Mutating an antibody Fv against a Ferrovibrio ubiquinol-cytochrome C chaperone family protein

The target was a ubiquinol-cytochrome C chaperone family protein from Ferrovibrio, possibly a single domain of it. All structures and binding effects described here were computed, and none were measured.

Target sequence: MPDSLDGRFDMIVLHTFLVMRRLRNIVGQGGDQLSQDLFDLLFADMDNNLREIGVGDLGVGKRVKKMAQAFYGRVEAYEAGLLATDDAILTDALTRNLYGTTQPALPNQLAMAAYMRFAGTQLAGQTDTKILAGNVVFPAAPA

Starting design: VH: QVQLVQSGGGLVKPGGSLRLSCAASGFTSIMIYDSWIRQAPGKGLEWVSDIFRGYDYKEYADFVKGRLTISRDNVKNSMYLHMNSLRVEDTAVYYCARRLGNTAVWGQGTLVTVSA VL: EIVMTQSPGTLSLSPGETATLSCRASQMVDSNYLAWYQQRRGQAPRLLIYGASTRATDTPDRFRGSGSGTDFILTISRLEPEDFAVYYCQYYDVDPNTFGQGTKLEIK

Structure prediction before any mutation:
Amino acid sequence: MPDSLDGRFDMIVLHTFLVMRRLRNIVGQGGDQLSQDLFDLLFADMDNNLREIGVGDLGVGKRVKKMAQAFYGRVEAYEAGLLATDDAILTDALTRNLYGTTQPALPNQLAMAAYMRFAGTQLAGQTDTKILAGNVVFPAAPA
Amino acid sequence: QVQLVQSGGGLVKPGGSLRLSCAASGFTSIMIYDSWIRQAPGKGLEWVSDIFRGYDYKEYADFVKGRLTISRDNVKNSMYLHMNSLRVEDTAVYYCARRLGNTAVWGQGTLVTVSA
Amino acid sequence: EIVMTQSPGTLSLSPGETATLSCRASQMVDSNYLAWYQQRRGQAPRLLIYGASTRATDTPDRFRGSGSGTDFILTISRLEPEDFAVYYCQYYDVDPNTFGQGTKLEIK
């Protein structure tokens, strides 16, 4: 697991994806609205992070647009990985979107893939009411 | 399935004004931003403007700056292009489009004709 | 500013043939933001390919996107009558919305 500012942000995106994936299963419009709210909050947080590292006001809007589009590249890669029956697609998505260029050992990739699948199962077992209230419980992430 | 339905086009004289409307319906993936794209008769596609949902940010092409204004009404799930000081070269079919995750949905197009 | 240049301007082929359409960027671009659109006569554009090579929902598998850097290709195998249309590439990164000028695919 990378332990850097970019690595911490990538973990936030990964967990946001898992919550949004869970929300798609909630009947009615409550899940869709909460997913939109969560997306909007994530980009407000990104805006604050960009300002803290000194990105000028003139560039913030363009950077947020780029990050919003990149977010969905990550979401699609993780979803394709979770739908596959083996872990090859998911570990490739993790290498590109969580580990960056570090070339992690296969056991680390597999451990995170197993975490994502387990977390998905754990989220599926929590009630719609709990999820919609924001009382989401994640299992412990691998060390 | 998301659909975008457009209205508000027509014939106007140079210097005139129009408001184009684009109403969205259907449940969908997370909406990122809405756009206006135009196409002059016999010509290619030309970006006009973007408006973002989660971040209050609008962008405009240089050729329309100050004359065209994009807006959105989240309650009506609609967006608008307010067109002022129209010129003959603004004659085109105007499309609205919505970026939904990694995909995009387009409206059917609205003809705006600016003619003396 | 990034300029997208498509070639050829017009491509005349018969149903069943394979079309190869080119899109070149004036400088290196991130292929994650390269899209291809189809526009049939009298219709709005329709997204075919995003991320240079990923087919959009309902895009038939005979449409294949490839390329990176400055050179991108749309390949359409086993052309059907409905494939004869105009095709646009688009680069949709932070610099907004650069469309190529289009390639018209017409029946020979």
């Amino acid at each position: 697991m990378p332990d850097s500012l970019d690595g911490r942000f990538d973990m936030i995106v990964l967990h946001t994806f898992l919550v949004m994936r869970r929300l798609r299963n909630i009947v009615g419009q409550g899940g869709d609205q909460l997913s939109q709210d969560l997306f909007d909050l994530l980009f407000a947080d990104m805006d604050n992070n960009l300002r803290e590292i000194g990105v000028g006001d003139l560039g913030v809007g363009k950077r947020v647009k780029k990050m919003a589009q990149a977010f969905y590249g990550r979401v699609e890669a993780y979803e394709a990985g979770l739908l596959a029956t083996d872990d090859a697609i998911l570990t490739d998505a993790l290498t590109r979107n969580l580990y960056g260029t570090t070339q992690p050992a296969l056991p680390n990739q597999l451990a995170m893939a197993a975490y994502m699948r387990f977390a998905g199962t754990q989220l599926a077992g929590q009630t719609d009411t709990k999820i919609l209230a924001g009382n989401v419980v994640f299992p412990a992430a691998p060390a | 399935q998301v659909q975008l339905v457009q209205s508000g086009g027509g014939l106007v004289k140079p210097g005139g004004s129009l408001r184009l409307s684009c109403a969205a319906s259907g449940f969908t993936s997370i909406m990122i931003y809405d756009s206006w794209i135009r196409q002059a008769p016999g010509k290619g596609l030309e970006w006009v403007s973007d408006i973002f949902r989660g971040y209050d940010y609008k962008e405009y092409a240089d050729f329309v700056k100050g004359r065209l204004t994009i807006s959105r009404d989240n309650v009506k799930n609609s967006m608008y292009l307010h067109m002022n000081s129209l010129r003959v070269e603004d004659t085109a079919v105007y499309y609205c489009a919505r970026r939904l995750g990694n995909t995009a949905v387009w409206g059917q197009g609205t003809l705006v004709t600016v003619s003396a | 500013e990034i300029v997208m240049t498509q070639s050829p301007g017009t491509l005349s082929l018969s149903p069943g043939e394979t079309a190869t359409l080119s899109c070149r960027a004036s400088q290196m671009v991130d292929s994650n933001y390269l899209a291809w659109y189809q526009q049939r006569r009298g219709q709005a554009p329709r997204l075919l390919i995003y991320g240079a090579s990923t087919r959009a929902t309902d895009t038939p598998d005979r449409f294949r996107g490839s390329g990176s850097g400055t050179d991108f290709i749309l390949t359409i195998s086993r052309l059907e009558p409905e494939d004869f249309a105009v095709y646009y590439c688009q680069y949709y990164d932070v610099d907004p919305n650069t469309f190529g000028q289009g390639t018209k695919l017409e029946i020979k």

Numbering runs sequentially along each chain, without an antibody numbering scheme. The starting Fv sat on a helical face of the target. In heavy-chain CDR-H1, I30 and I32 lay against target F39 and Y72, and Y33 hydrogen-bonded to target Q69. In CDR-H2, R53 paired with target D40, Y55 hydrogen-bonded to target D47, and D50 and E59 paired with target K65. Light-chain D93 and D95 formed salt bridges with target K66 and K62. Each mutant was made from the working design, the best so far, and compared with it.

Mutant 1. Heavy-chain Y57W and G101A with light-chain Y33S and Y50N gave a poorer predicted binder. Heavy-chain Y57 had rested on target G61 and light-chain Y33 on target Q69, while the other two positions only grazed the target. Shrinking a tyrosine to serine may have cost packing, but the complex could not be modelled reliably, so the cause stayed open.

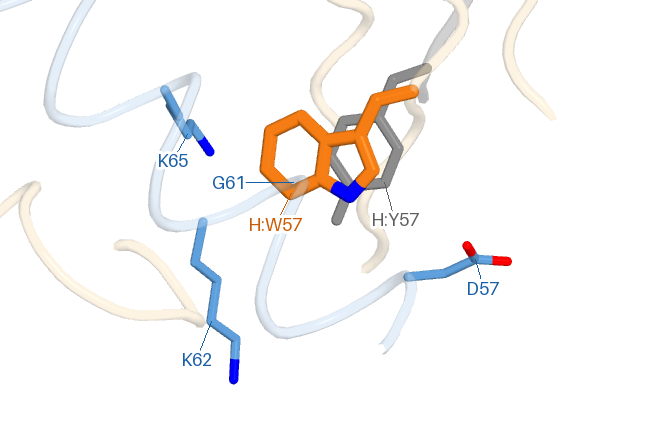
Heavy-chain Y57W near target G61, K62 and K65, with the old side chain gray, the new one orange and target residues blue. The close-ups each come from a single predicted structure, whose polar contacts are dashed; the text counts only contacts that most of the models share.

Mutant 2. With heavy-chain I30M, Y33K and R99Q and light-chain T54D, predicted affinity decreased sharply. The last two positions had no persistent target contact. Heavy-chain Y33K replaced the hydrogen-bonding partner of target Q69 and put a positive charge in a lysine-rich region, a possible liability. No dependable pose emerged to test that idea.

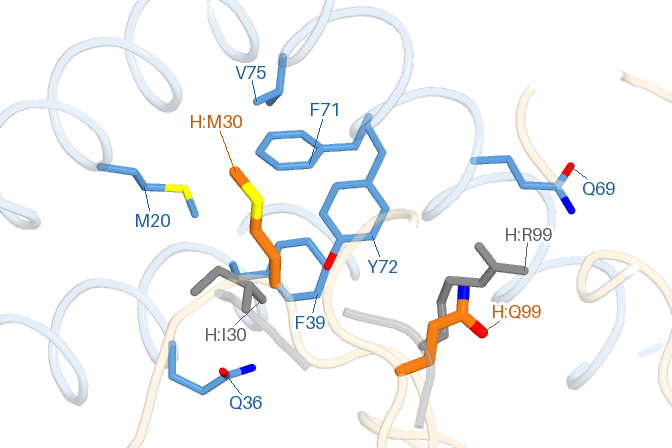
Heavy-chain I30M and R99Q with target M20, Q36, F39, Q69 and Y72.

Mutant 3. Heavy-chain I32R and R53Y plus light-chain Y50R and Y92W were disfavored by the calculation. Placement of the Fv became uncertain. Heavy-chain I32 had offered a nonpolar surface to target F39 and Y72, where a charged arginine probably fitted less well, and tyrosine at heavy-chain 53 could not form the salt bridge to target D40.

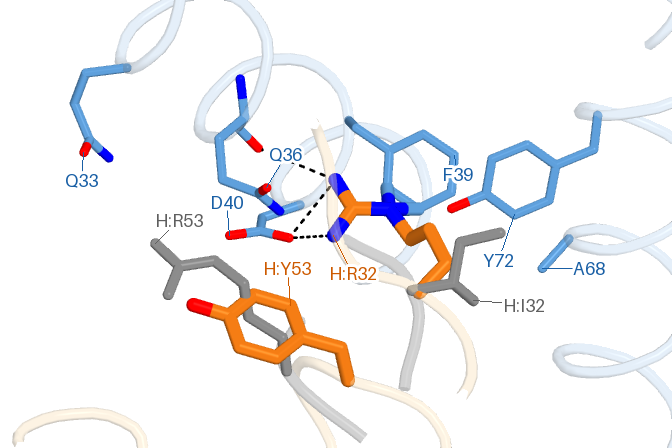
Heavy-chain R53Y and I32R with target Q36, F39, D40 and Y72.

Mutant 4. Computed binding went down with heavy-chain R53K and Y55K and light-chain Y50A and D93Y. Lysine preserved the charge facing target D40, but light-chain D93Y removed the acid paired with target K66, and heavy-chain Y55K removed a ring lying on target D47, G61 and V64. The new contacts were unresolved, and no single mutation could be blamed.

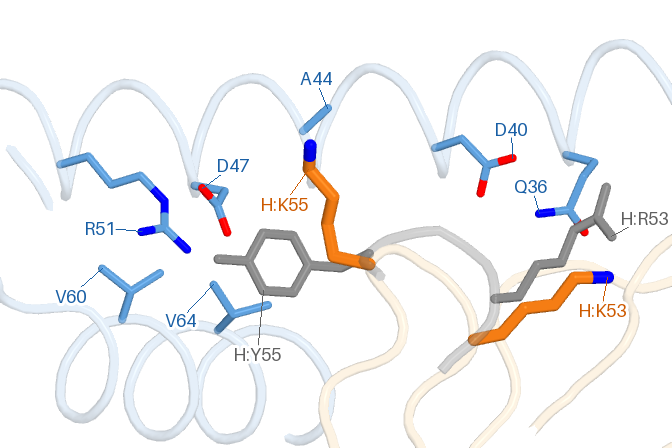
Heavy-chain Y55K and R53K with target Q36, D40, D47 and V64.

Mutant 5. Heavy-chain M31T alone was expected to enhance affinity, and it entered the working design. Both residues hydrogen-bonded to target Q36 through the backbone. Nearby, heavy-chain T28 gained contact with target D32, while light-chain V94 lost contact with target K62. The short, branched threonine may have settled CDR-H1, though the contacts did not clearly explain the gain.

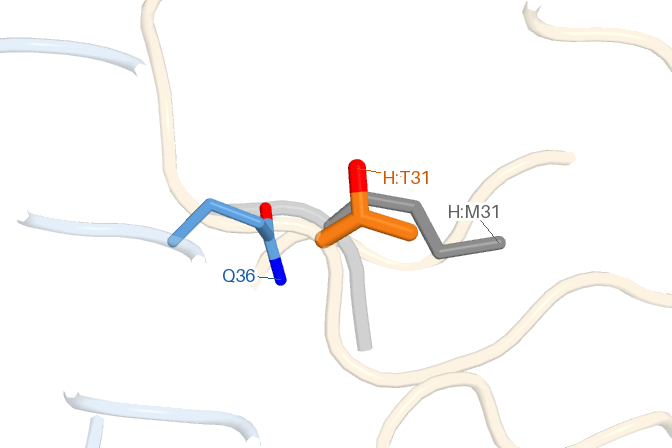
Heavy-chain M31T beside target Q36.

Mutant 6. Heavy-chain I30F, T31M, R53K and Y55G reduced predicted affinity. The set reversed the preceding gain at position 31, and glycine left no side chain to cover target A44, D47 and V64. Isoleucine 30 had touched target M20, S35, Q36 and F39, but the model was too uncertain to show how phenylalanine fitted there.

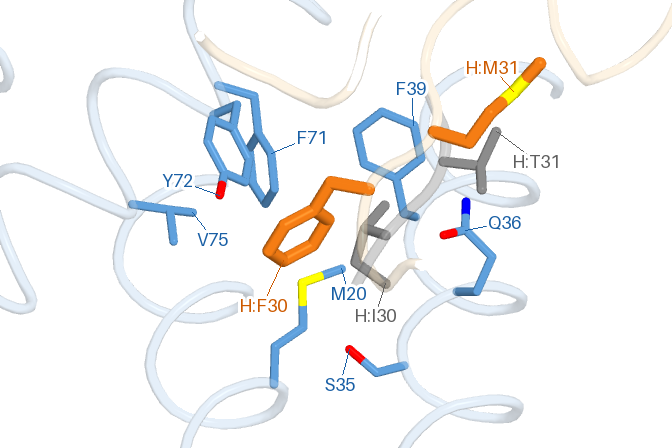
Heavy-chain I30F and T31M with target M20, Q36, F39 and Y72.

Mutant 7. The single mutation heavy-chain Y55E made a poorer predicted binder. Tyrosine had lain across target A44, D47 and V64, whereas glutamate made no lasting contact, plausibly because target D47 repelled it. Heavy-chain T28 and R53 also lost packing against target D32 and D40, respectively, although light-chain V94 regained target K62.

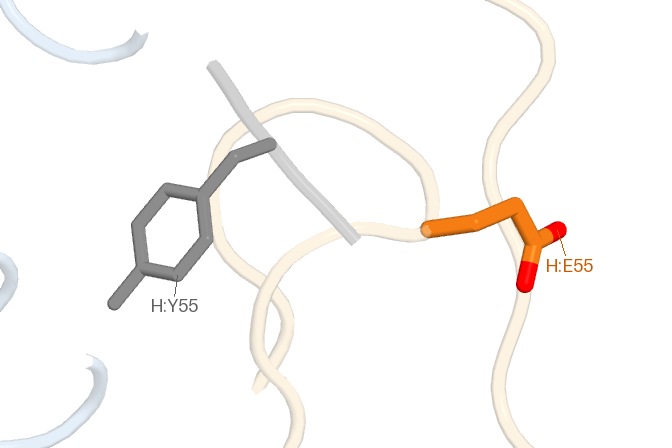
Heavy-chain Y55E, with the old binder laid onto the new pose and no target residue close enough to draw.

Mutant 8. Heavy-chain S29L, D50W, R53Q and Y55H were strongly disfavored by the calculation. No trustworthy binding mode remained. Two salt bridges were given up at once, from heavy-chain D50 to target K65 and from heavy-chain R53 to target D40, and the bulky tryptophan may also have crowded the interface.

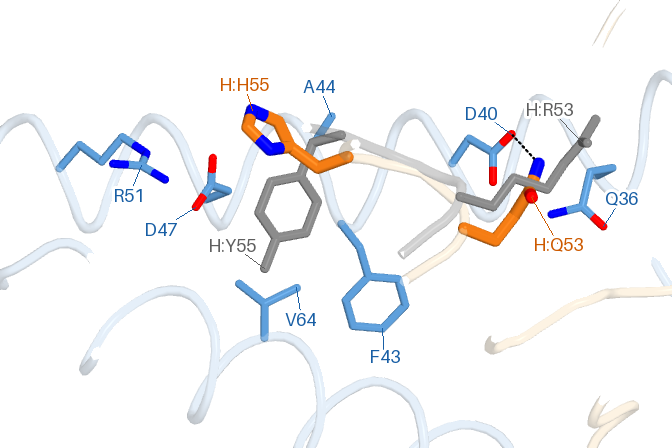
Heavy-chain Y55H and R53Q with target Q36, D40, A44, D47 and V64.

Mutant 9. Computed binding fell steeply with heavy-chain Y33W, D50W and R53Q and light-chain D93Y, again without a well-defined complex. Target D40, K65 and K66 each lost a charged partner, and the tyrosine hydroxyl near target Q69 was gone. Heavy-chain D50W and R53Q were shared with mutant 8, which cast suspicion on the pair without separating them.

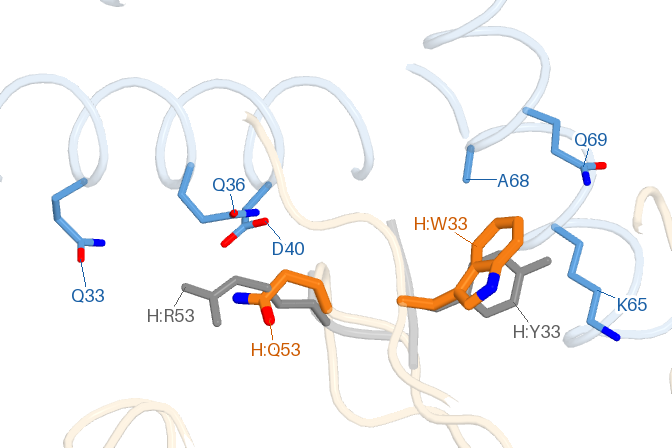
Heavy-chain Y33W and R53Q with target Q36, D40, K65 and Q69.

Mutant 10. Heavy-chain I32L and G54A increased predicted affinity, and both were carried forward. Isoleucine had contacted target F39 and A68; leucine kept F39 and reached Q69 and Y72. Glycine had only brushed target D40 and A44, whereas alanine's methyl group sat against D40. Contact with target K65 passed from heavy-chain Y57 to light-chain V94. Either small nonpolar change could have improved the fit.

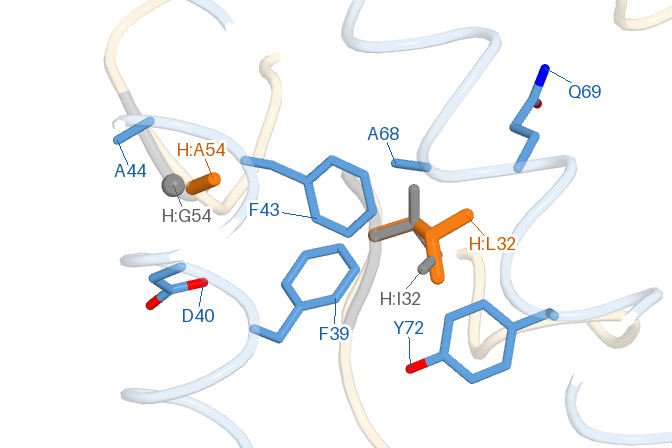
Heavy-chain I32L and G54A with target F39, D40, Q69 and Y72.

Mutant 11. Light-chain Y92G and V94R produced a much poorer predicted binder, whose position on the target was unclear. Valine had nestled among target K62, K65 and K66, so an arginine there probably met electrostatic repulsion. Tyrosine 92 had only grazed target Q69, but glycine might have loosened CDR-L3.

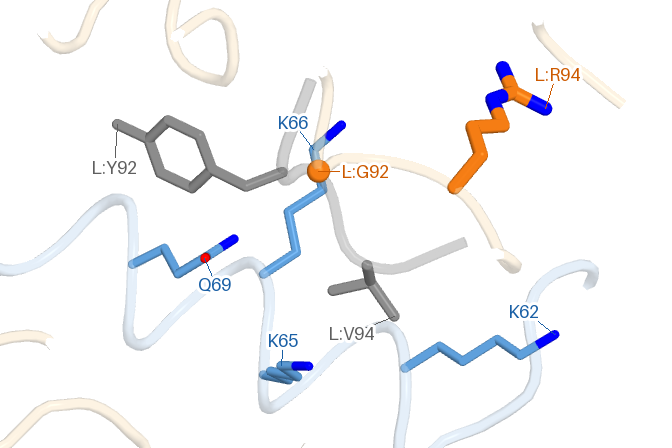
Light-chain V94R and Y92G laid onto the earlier design's pose, with target K62, K65, K66 and Q69.

Mutant 12. Heavy-chain T28N, I30Y and L32H with light-chain T54D were expected to reduce affinity greatly. Heavy-chain T28 had touched target D32, and I30 and L32 had both pressed against target F39 and Y72. More polar side chains may have suited that aromatic patch poorly, though their placement could not be established.

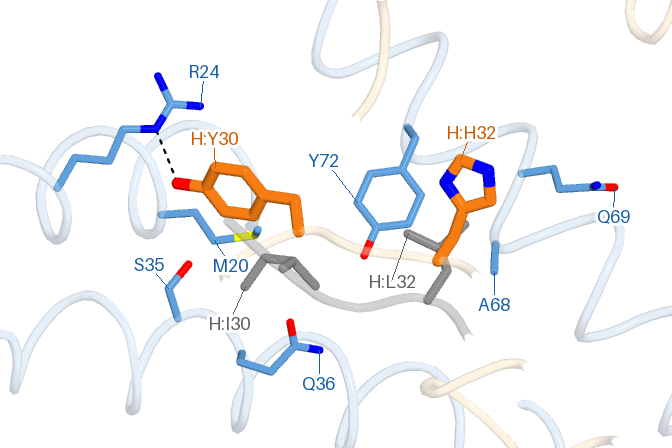
Heavy-chain I30Y and L32H with target M20, Q36, Q69 and Y72.

Mutant 13. Heavy-chain T31W, Y33E and R53N plus light-chain D95G lowered computed binding. The pose shifted. Tryptophan lay against target F39, D40 and F43 and hydrogen-bonded to D40, and glutamate formed a salt bridge with target K65. However, heavy-chain N53 and light-chain G95 lost the salt bridges to target D40 and K62, the hydrogen bond from heavy-chain 33 to target Q69 disappeared, and heavy-chain I30 left target S35 and Q36. The new contacts apparently did not repay those losses.

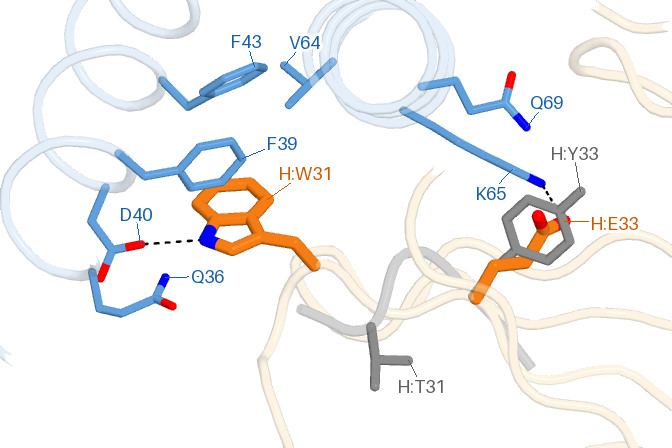
Heavy-chain T31W and Y33E, with the old binder laid onto the new pose, near target F39, D40, F43 and K65.

Mutant 14. Heavy-chain S29F, I30F, R53H and Y55T were favored by the calculation and joined the working design. Serine 29 had scarcely reached target Q36, whereas phenylalanine lay against target M20, R24 and V75. Heavy-chain F30 added target M20 and F71 while keeping Q36, F39 and Y72. Histidine traded the salt bridge for hydrogen bonds to target Q36 and D40. Threonine kept target A44 and D47 but gave up F43, V64 and the hydrogen bond to D47. Burying more nonpolar surface was a plausible source of the gain, although I30F had also appeared in the disfavored mutant 6, so context mattered.

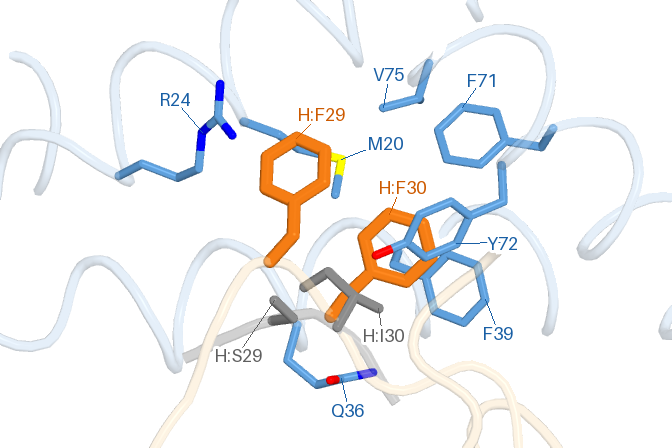
Heavy-chain I30F and S29F with target M20, R24, F39, F71, Y72 and V75.

Mutant 15. Predicted affinity increased with heavy-chain K58T and L100Y and light-chain D93E and P96D, and all four were kept. Light-chain E93 preserved the salt bridge to target K66, while heavy-chain 58 and light-chain 96 made no stable target contact before or after. Heavy-chain Y100 only skimmed target Y72 and E76, losing leucine's backbone hydrogen bond to Y72, but heavy-chain F30 gained one and L32 regained packing there. Removing a lysine and adding an aspartate may have complemented the target's lysines at longer range; the direct contacts explained little.

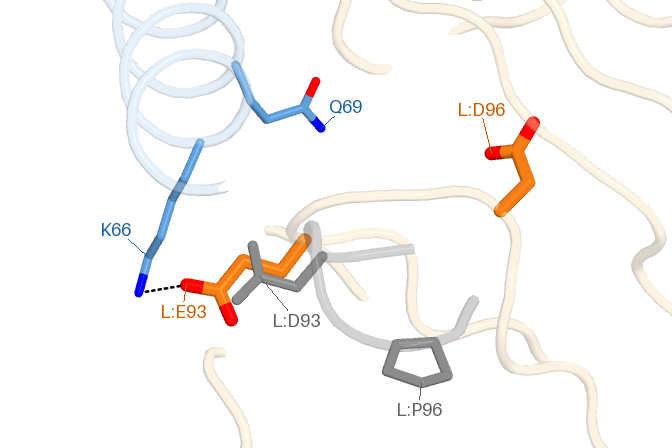
Light-chain D93E and P96D with target K66 and Q69.

Mutant 15 was the best design overall, a far better predicted binder than the start, with a confidently modelled interface.

Final design: VH: QVQLVQSGGGLVKPGGSLRLSCAASGFTFFTLYDSWIRQAPGKGLEWVSDIFHATDYTEYADFVKGRLTISRDNVKNSMYLHMNSLRVEDTAVYYCARRYGNTAVWGQGTLVTVSA VL: EIVMTQSPGTLSLSPGETATLSCRASQMVDSNYLAWYQQRRGQAPRLLIYGASTRATDTPDRFRGSGSGTDFILTISRLEPEDFAVYYCQYYEVDDNTFGQGTKLEIK

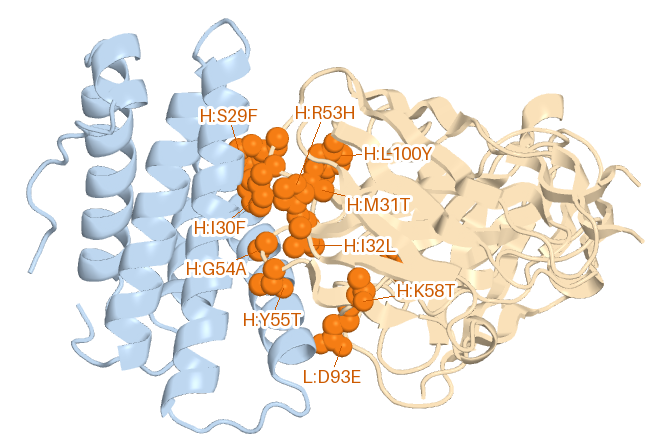
The final complex, with the target pale blue, the binder pale orange and side chains that differ from the start as orange spheres.

The predictions favored nonpolar CDR-H1 side chains over target M20, F39, F71, Y72 and V75: phenylalanines at heavy-chain 29 and 30 and leucine at 32. Threonine at heavy-chain 31, whose backbone bonded to target Q36, was the only gain traced to a single mutation. Along target Q36, D40, A44 and D47, they favored a hydrogen-bonding histidine at heavy-chain 53, alanine at 54 and a neutral residue at 55, tyrosine or threonine. Target K62, K65 and K66 were best met by acids at heavy-chain 50 and 59 and light-chain 93, with valine at light-chain 94.

The clearest thing to avoid was an acid at heavy-chain 55, beside target D47. On weaker evidence from combined mutations, the calculations also disfavored charged or polar residues at heavy-chain 32, replacing heavy-chain Y33, adding positive charge near the target's lysines, and removing the acids that paired with them.